Engineer: How does a nanobody grip a largely helical surface where charged side chains lie among greasy ones? That is the problem posed by this O-methyltransferase from Rhodococcus.

The target sequence: MTTPGPISATETRLAGTFDERSAGDKLASVMARTVGAKRVLIVDPVDGESTAHAVRAVGPRGRVVTLVATEAAADTVRSSLDEELAARVDLMVGEPLTTLARIRADDDSLFGVIDLHLRRIARDGPVDAGAQYVEWALVLGRPGTVLIADGVVGDGAVDTDGPAGDTLRAMLNLVAAHPRLDGTAVQTVGVHGRDGLLLAVITD

The starting nanobody: QVQLVESGGGLVQPRGSLRLSCAASGFTVRDAITSWYRQAPGKEREMVSTISPYTGSTNYSDSVKGRFTISRDNAKNTVYLHMNSLKPEDTAVYYCNAALGRSGPWGQGTQVTVSS

In silico complex, binder last:
Amino acid sequence: MTTPGPISATETRLAGTFDERSAGDKLASVMARTVGAKRVLIVDPVDGESTAHAVRAVGPRGRVVTLVATEAAADTVRSSLDEELAARVDLMVGEPLTTLARIRADDDSLFGVIDLHLRRIARDGPVDAGAQYVEWALVLGRPGTVLIADGVVGDGAVDTDGPAGDTLRAMLNLVAAHPRLDGTAVQTVGVHGRDGLLLAVITD
Amino acid sequence: QVQLVESGGGLVQPRGSLRLSCAASGFTVRDAITSWYRQAPGKEREMVSTISPYTGSTNYSDSVKGRFTISRDNAKNTVYLHMNSLKPEDTAVYYCNAALGRSGPWGQGTQVTVSS
Repeated sequence: MTTPGPISATETRLAGTFDERSAGDKLASVMARTVGAKRVLIVDPVDGESTAHAVRAVGPRGRVVTLVATEAAADTVRSSLDEELAARVDLMVGEPLTTLARIRADDDSLFGVIDLHLRRIARDGPVDAGAQYVEWALVLGRPGTVLIADGVVGDGAVDTDGPAGDTLRAMLNLVAAHPRLDGTAVQTVGVHGRDGLLLAVITD
Repeated sequence: QVQLVESGGGLVQPRGSLRLSCAASGFTVRDAITSWYRQAPGKEREMVSTISPYTGSTNYSDSVKGRFTISRDNAKNTVYLHMNSLKPEDTAVYYCNAALGRSGPWGQGTQVTVSS
């Protein structure tokens, strides 16, 4: 599922070249390889593509933790993983804001890449849910952790009045103002469209 | 030095109420995700409630929704847990935690006992 509008034939070719079904599916995995991350956190993805790419990137001694809100979403993530990949994914089902707090209590291990997916909460969540995801990323990351958020354009919603736009803007404004984050936006493409992504690093 | 001190626990009858306090020193509670957790004997520590630093939004576990309320008093640098309609299964040691980036303090805990 993508929310971006149609892309050009040139953009379609680029997406196919890099095997990106949804915009940004591979960014977390590329960043995990770049910073040598052994643990990647993926929050609220709509499918299993970013999880599958990330677990390949962290290697046989690494792990990916993926948080989904429902069993249906969990089934979708599982469908992208063979047995070897699945053995290195910790798939946690429940409201992600609750699950994030549990990770804090149960495990002091810190993530080198944190990949936030905003589409569900922009559509259905409270207006500050995206900002809360960023707040938890600052807790669960360390200096040098790469923070990625997809869906920041929201098929144009970021430019309109309404709950989805309010959610996206609240998150972006927090990142822009936060003294521990240095971030920028990038445009990526997938076979079914393009989207904007936040790319940031935790600085202290 | 960064510290959290819980208080307000005690023995209470079913359907009673208590207010727990988590007083912070050495940092400002507004800057941290502050959470209440609880641990009953022989059980794992579980999340009860959180309050966010920038948004002020609150989240609750399903077991306490509608009965417990987390709040923050920035002037007193204190976070509260208002517990209503208490049940024997709420008996536990209650801990507060402040997430200040990479790590943050835990309190020593305060015992809540709901008589059966």

Analyst: It must find partners for polar groups while covering the nonpolar ones. All structures and effects here come from computation, not experiment. Numbering is sequential along each chain, with no antibody scheme.

At the start, the binder's CDR2 hydrogen-bonds to target Asp128, Gln132, Glu135 and His178. Binder Ile33 and Ala99 cover target Val139, while the framework lies against target Thr98, Ala101 and Ala105.

Engineer: What does S52T/L100R do, in CDR2 and CDR3?

Analyst: It gives a predicted gain and becomes the current lead. Binder Ser52 hydrogen-bonds to target Gln132 and Glu135; threonine keeps only the Glu135 bond but also packs against that residue, plausibly through its extra methyl. Binder Thr55 gains a bond to Glu135 too. Neither leucine nor arginine at 100 makes lasting contact, and the credit cannot be divided.

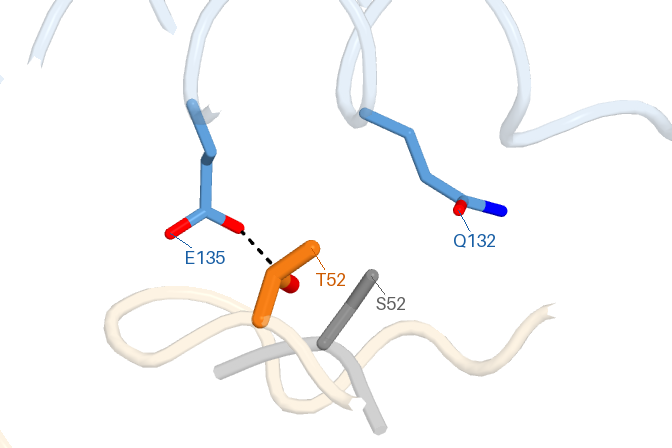
S52T beside target Gln132 and Glu135, with the old side chain gray, the new one orange and target residues blue. These views use one predicted model apiece and draw its polar contacts as dashes; a bond that most other predictions lack is treated as absent in the text.

Engineer: And P53G/Y54F, both in CDR2?

Analyst: Predicted affinity falls, so the current lead stays. Glycine adds a backbone hydrogen bond to target Glu135, which proline only grazes. Binder Phe54 keeps tyrosine's contacts with target Leu174 and His178, but trades Pro179 for packing against Glu135. Losing proline's rigidity may cost more than the new bond supplies.

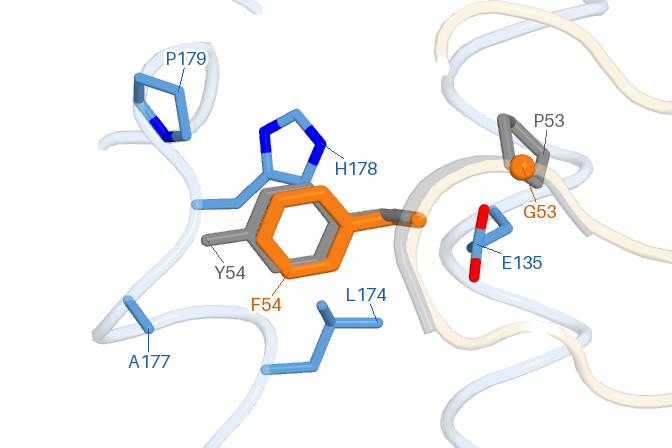
P53G/Y54F near target Glu135, Leu174, His178 and Pro179.

Engineer: What about P53G/Y54F/S103G, adding a CDR3 replacement?

Analyst: That is predicted to be neutral, and the current lead is unchanged. The CDR2 pair behaves as before, while glycine drops binder Ser103's faint contact with target Arg104 and Asp108. S103G alone separates these two variants, so it seems helpful here, perhaps by freeing the loop.

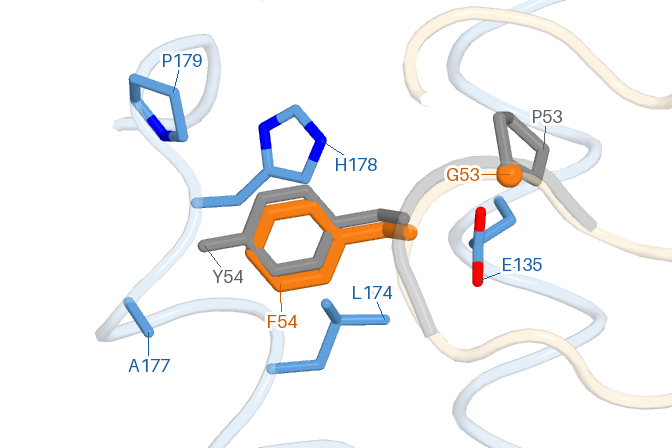
P53G/Y54F in this variant, with target Glu135, Leu174 and His178.

Engineer: How does T52N/T58L fare in CDR2?

Analyst: It brings a large predicted loss, with no reliable binding mode to inspect. The variant gives up binder Thr52, which bonds to target Glu135, and Thr58, which skims target Gln132. Either larger side chain might be hard to accommodate.

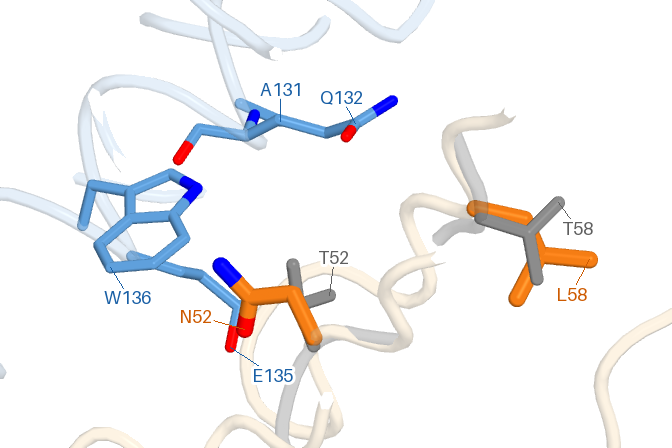
T52N/T58L overlaid on the earlier pose, near target Gln132, Glu135 and Trp136.

Engineer: And S57T/A98V, in CDR2 and CDR3?

Analyst: Predicted affinity falls sharply. Binder Thr57 rests against target Asp128 and Gln132 but lacks serine's hydrogen bond to Asp128; branching may misdirect its hydroxyl. Valine loses binder Ala98's light touch on target Arg104, and binder Ala99 and Trp106 lose their packing against target Arg104 and Ala105, respectively.

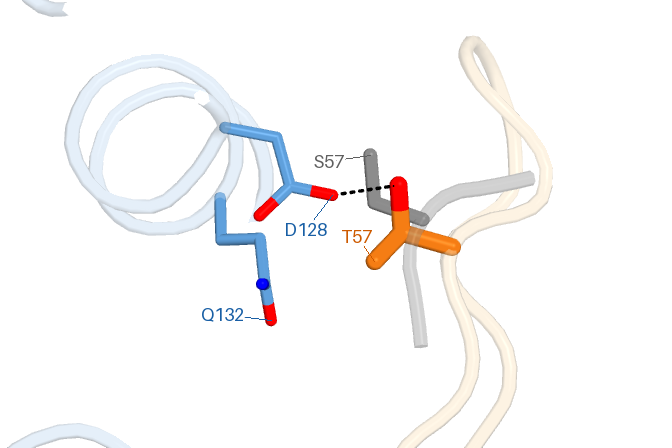
S57T beside target Asp128 and Gln132.

Engineer: What comes of Y54F/R102T/S103G, across the same two loops?

Analyst: It is predicted to be beneficial and becomes the current lead. With binder Pro53 retained, Phe54 covers target Leu174, His178, Pro179 and Glu135, so tyrosine's hydroxyl appears dispensable. Binder Thr102 settles against target Leu110, which arginine only brushes, while Gly103 makes no lasting contact. A compact side chain may suit that leucine, though the replacements act together.

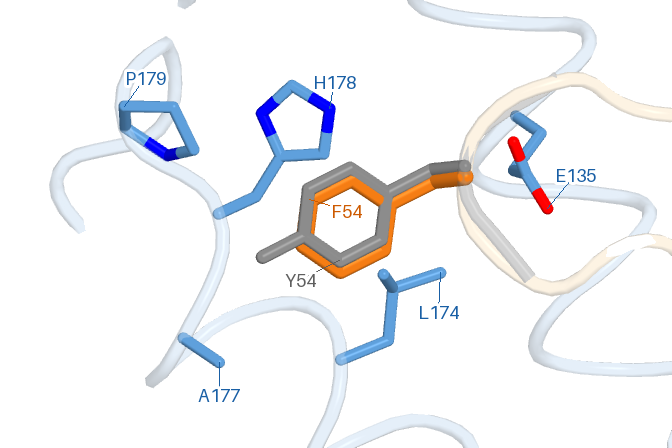
Y54F among target Glu135, Leu174, His178 and Pro179.

Engineer: What about T58Y in CDR2 with T102V in CDR3?

Analyst: The pair is predicted to be strongly deleterious. Binder Tyr58 gains a backbone hydrogen bond to target Gln132, but Val102 keeps only a trace of threonine's contact with target Leu110. A greasier side chain need not pack better, although these small differences hardly explain so large a loss.

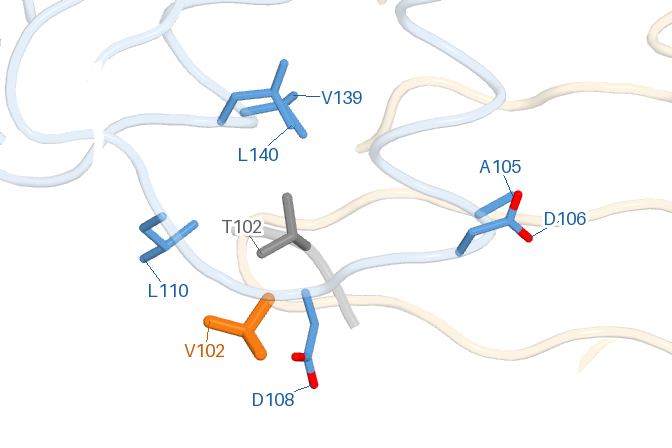
T102V near target Asp108, Leu110 and Val139.

Engineer: And F54L/G101N, again in CDR2 and CDR3?

Analyst: Predicted affinity drops steeply, and the pose shifts. Binder Leu54 still holds target Glu135 but leaves Leu174, His178 and Pro179, suggesting that this patch needs a broad, flat ring. Asparagine loses binder Gly101's slight contact with target Leu110 and Val139, and binder Thr102 comes off Leu110.

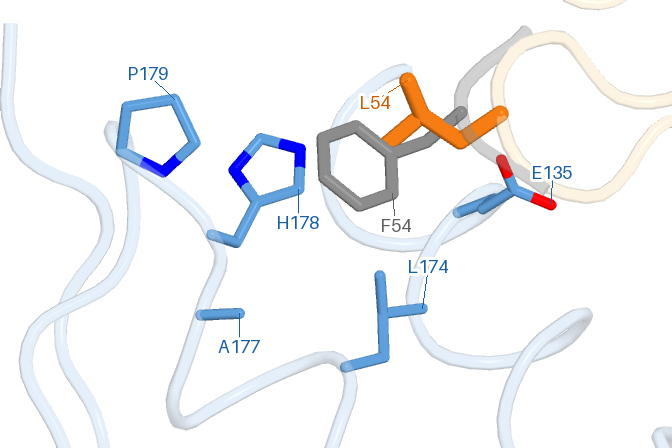
F54L with target Glu135, Leu174, His178 and Pro179.

Engineer: What does T52R/R100H/G101L do to those loops?

Analyst: The predicted loss is large, and no trustworthy pose emerges. Arginine could in principle pair with target Glu135, but may be too long for binder Thr52's place. Leucine might also crowd the spot where binder Gly101 approaches target Val139. The part played by binder His100 is unclear.

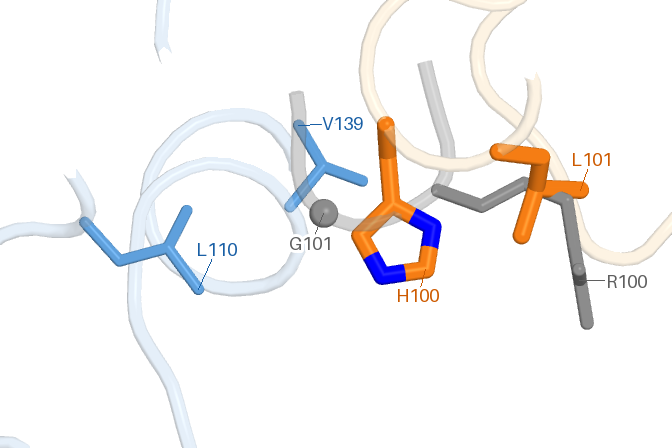
R100H/G101L superimposed on the earlier pose, near target Leu110 and Val139.

Engineer: How about T34M in CDR1 with G101S in CDR3?

Analyst: Predicted affinity rises, making this the current lead. Binder Ser101 packs against target Val139, which glycine scarcely reaches, although binder Thr102 loses its packing against target Leu110. A small side chain may be just enough to fill the gap. Neither threonine nor methionine at binder position 34 steadily contacts the target, so any contribution there is probably indirect.

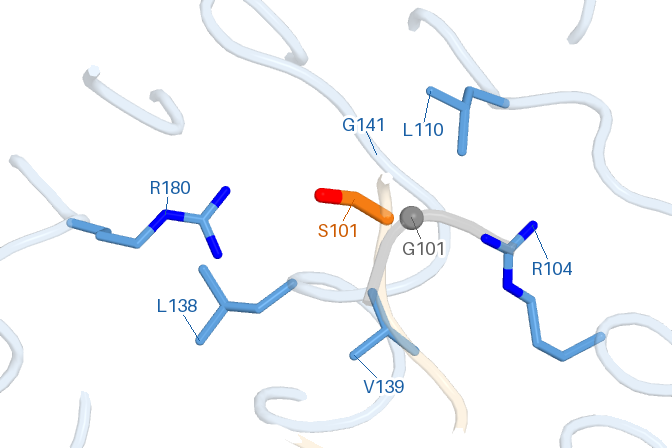
G101S near target Leu110, Leu138 and Val139.

Engineer: And P53N/S57A in CDR2, together with R100N in CDR3?

Analyst: That variant is predicted to be deleterious. Binder Asn53 gains a backbone bond to target Glu135, but Ala57 has no hydroxyl for target Asp128. Binder Asn100 loses the backbone bond that Arg100 makes to target Arg104 in the current lead, and binder Ser101 slips off target Val139. These losses seem to outweigh the new bond.

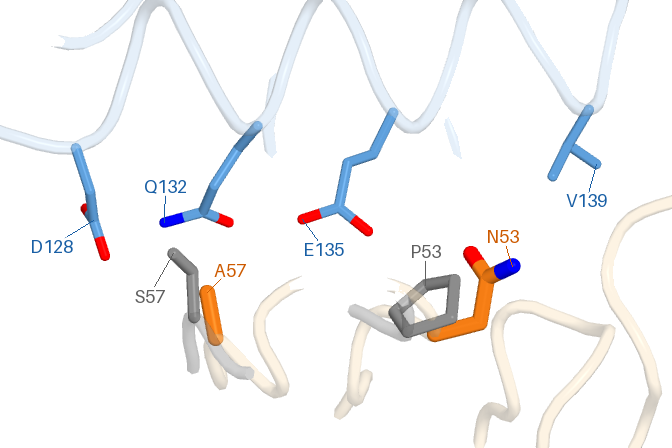
P53N/S57A with target Asp128, Gln132 and Glu135.

Engineer: What happens with I33V/T52D, in CDR1 and CDR2?

Analyst: Predicted affinity falls heavily, and the binder's placement becomes uncertain. Aspartate would put negative charge where binder Thr52 bonds to target Glu135, probably causing repulsion. Valine also shortens binder Ile33, which covers target Trp136 and Val139.

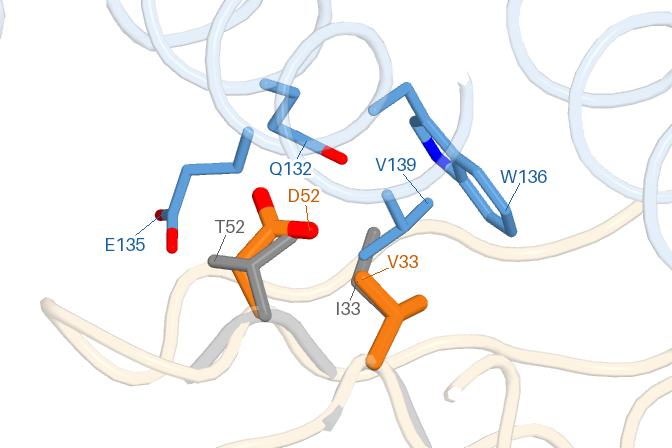
I33V/T52D placed on the earlier pose, near target Glu135, Trp136 and Val139.

Engineer: And T52A in CDR2 with A99P/T102D in CDR3?

Analyst: Together they give a large predicted loss. Binder Ala52 touches target Glu135 but cannot make threonine's hydrogen bond. Binder Pro99 keeps alanine's contact with target Trp136, while Asp102 grazes target Ala105 instead of Arg104. Binder Arg100's backbone bond and Tyr37's packing against Ala105 also disappear, so the cost may be spread around.

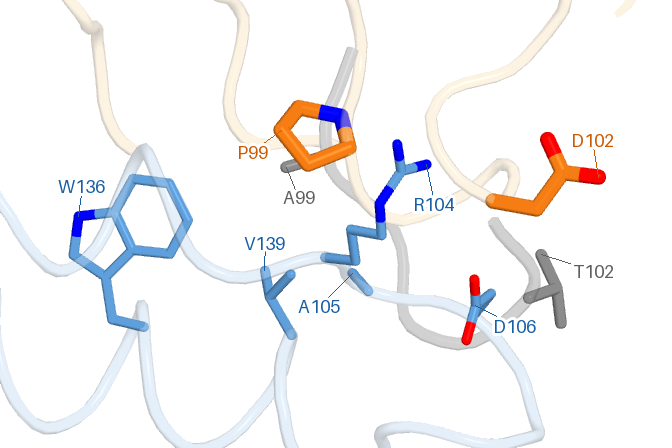
A99P/T102D near target Arg104, Ala105 and Trp136.

Engineer: How does N59D/R100Q fare, in CDR2 and CDR3?

Analyst: It is predicted to be highly deleterious, with no dependable pose. Binder Asn59 lies against target Leu97, where a charge could be costly to bury. Glutamine could in principle keep binder Arg100's backbone bond to target Arg104, but either replacement may be responsible.

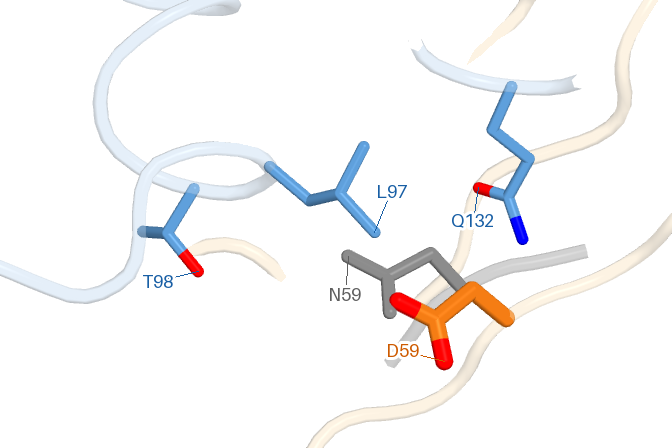
N59D near target Leu97, Thr98 and Gln132.

Engineer: What about S101W/G103Y, both in CDR3?

Analyst: Predicted affinity falls a long way. Binder Tyr103 packs against target Arg104, which glycine only skims, but Trp101 loses serine's contact with target Val139. Binder Arg100's backbone bond goes, as does the packing of Tyr37 and Trp106 against target Ala105. Two bulky rings may disturb both loop and framework contacts.

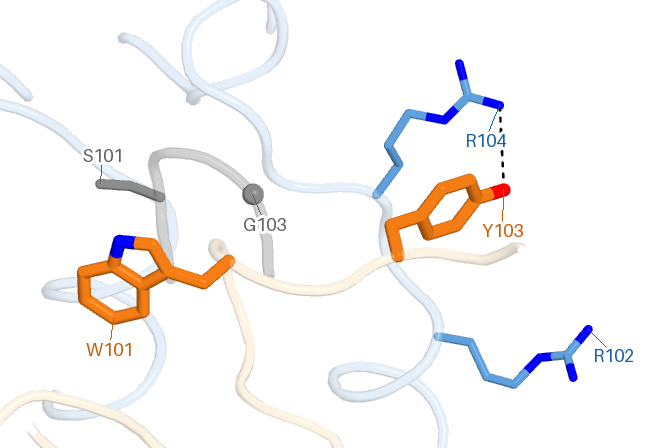
S101W/G103Y near target Arg102 and Arg104, with the old binder overlaid on the new pose.

Engineer: Which design comes out best?

Analyst: The current lead, carrying T34M/S52T/Y54F/L100R/G101S/R102T/S103G. It has a confidently modelled interface and a large predicted gain over the start.

Its sequence: QVQLVESGGGLVQPRGSLRLSCAASGFTVRDAIMSWYRQAPGKEREMVSTITPFTGSTNYSDSVKGRFTISRDNAKNTVYLHMNSLKPEDTAVYYCNAARSTGGPWGQGTQVTVSS

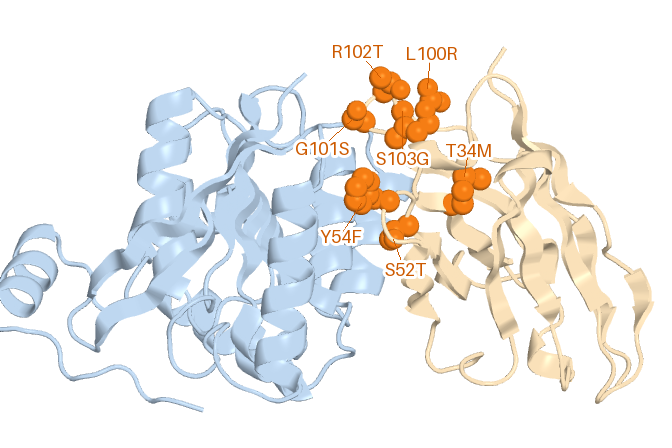
The final complex, with the target pale blue, the binder pale orange and side chains that differ from the start as orange spheres.

Engineer: So what does this target want from a binder?

Analyst: The predictions favor small hydroxyl side chains at its acids: binder Thr52 and Thr55 for target Glu135, and binder Ser57 for target Asp128. They favor an aromatic ring at binder position 54 over target Leu174, His178 and Pro179. Binder Ile33, Ala99 and a small Ser101 cover target Trp136 and Val139, and neutral binder Asn59 meets target Leu97.

Binder Arg100 holds target Arg104 through a backbone bond. In the framework, Tyr37, Met47 and Trp106 lie along the target helix bearing Thr98, Ala101 and Ala105, and binder Arg45 forms a salt bridge with target Asp106.

The predictions disfavor variants with charge, extra bulk or no hydroxyl at binder position 52, leucine at 54, an acid at 59, or larger residues at 58 and 101. They also lean toward keeping Pro53. Because these replacements come in combination, each preference remains an inference.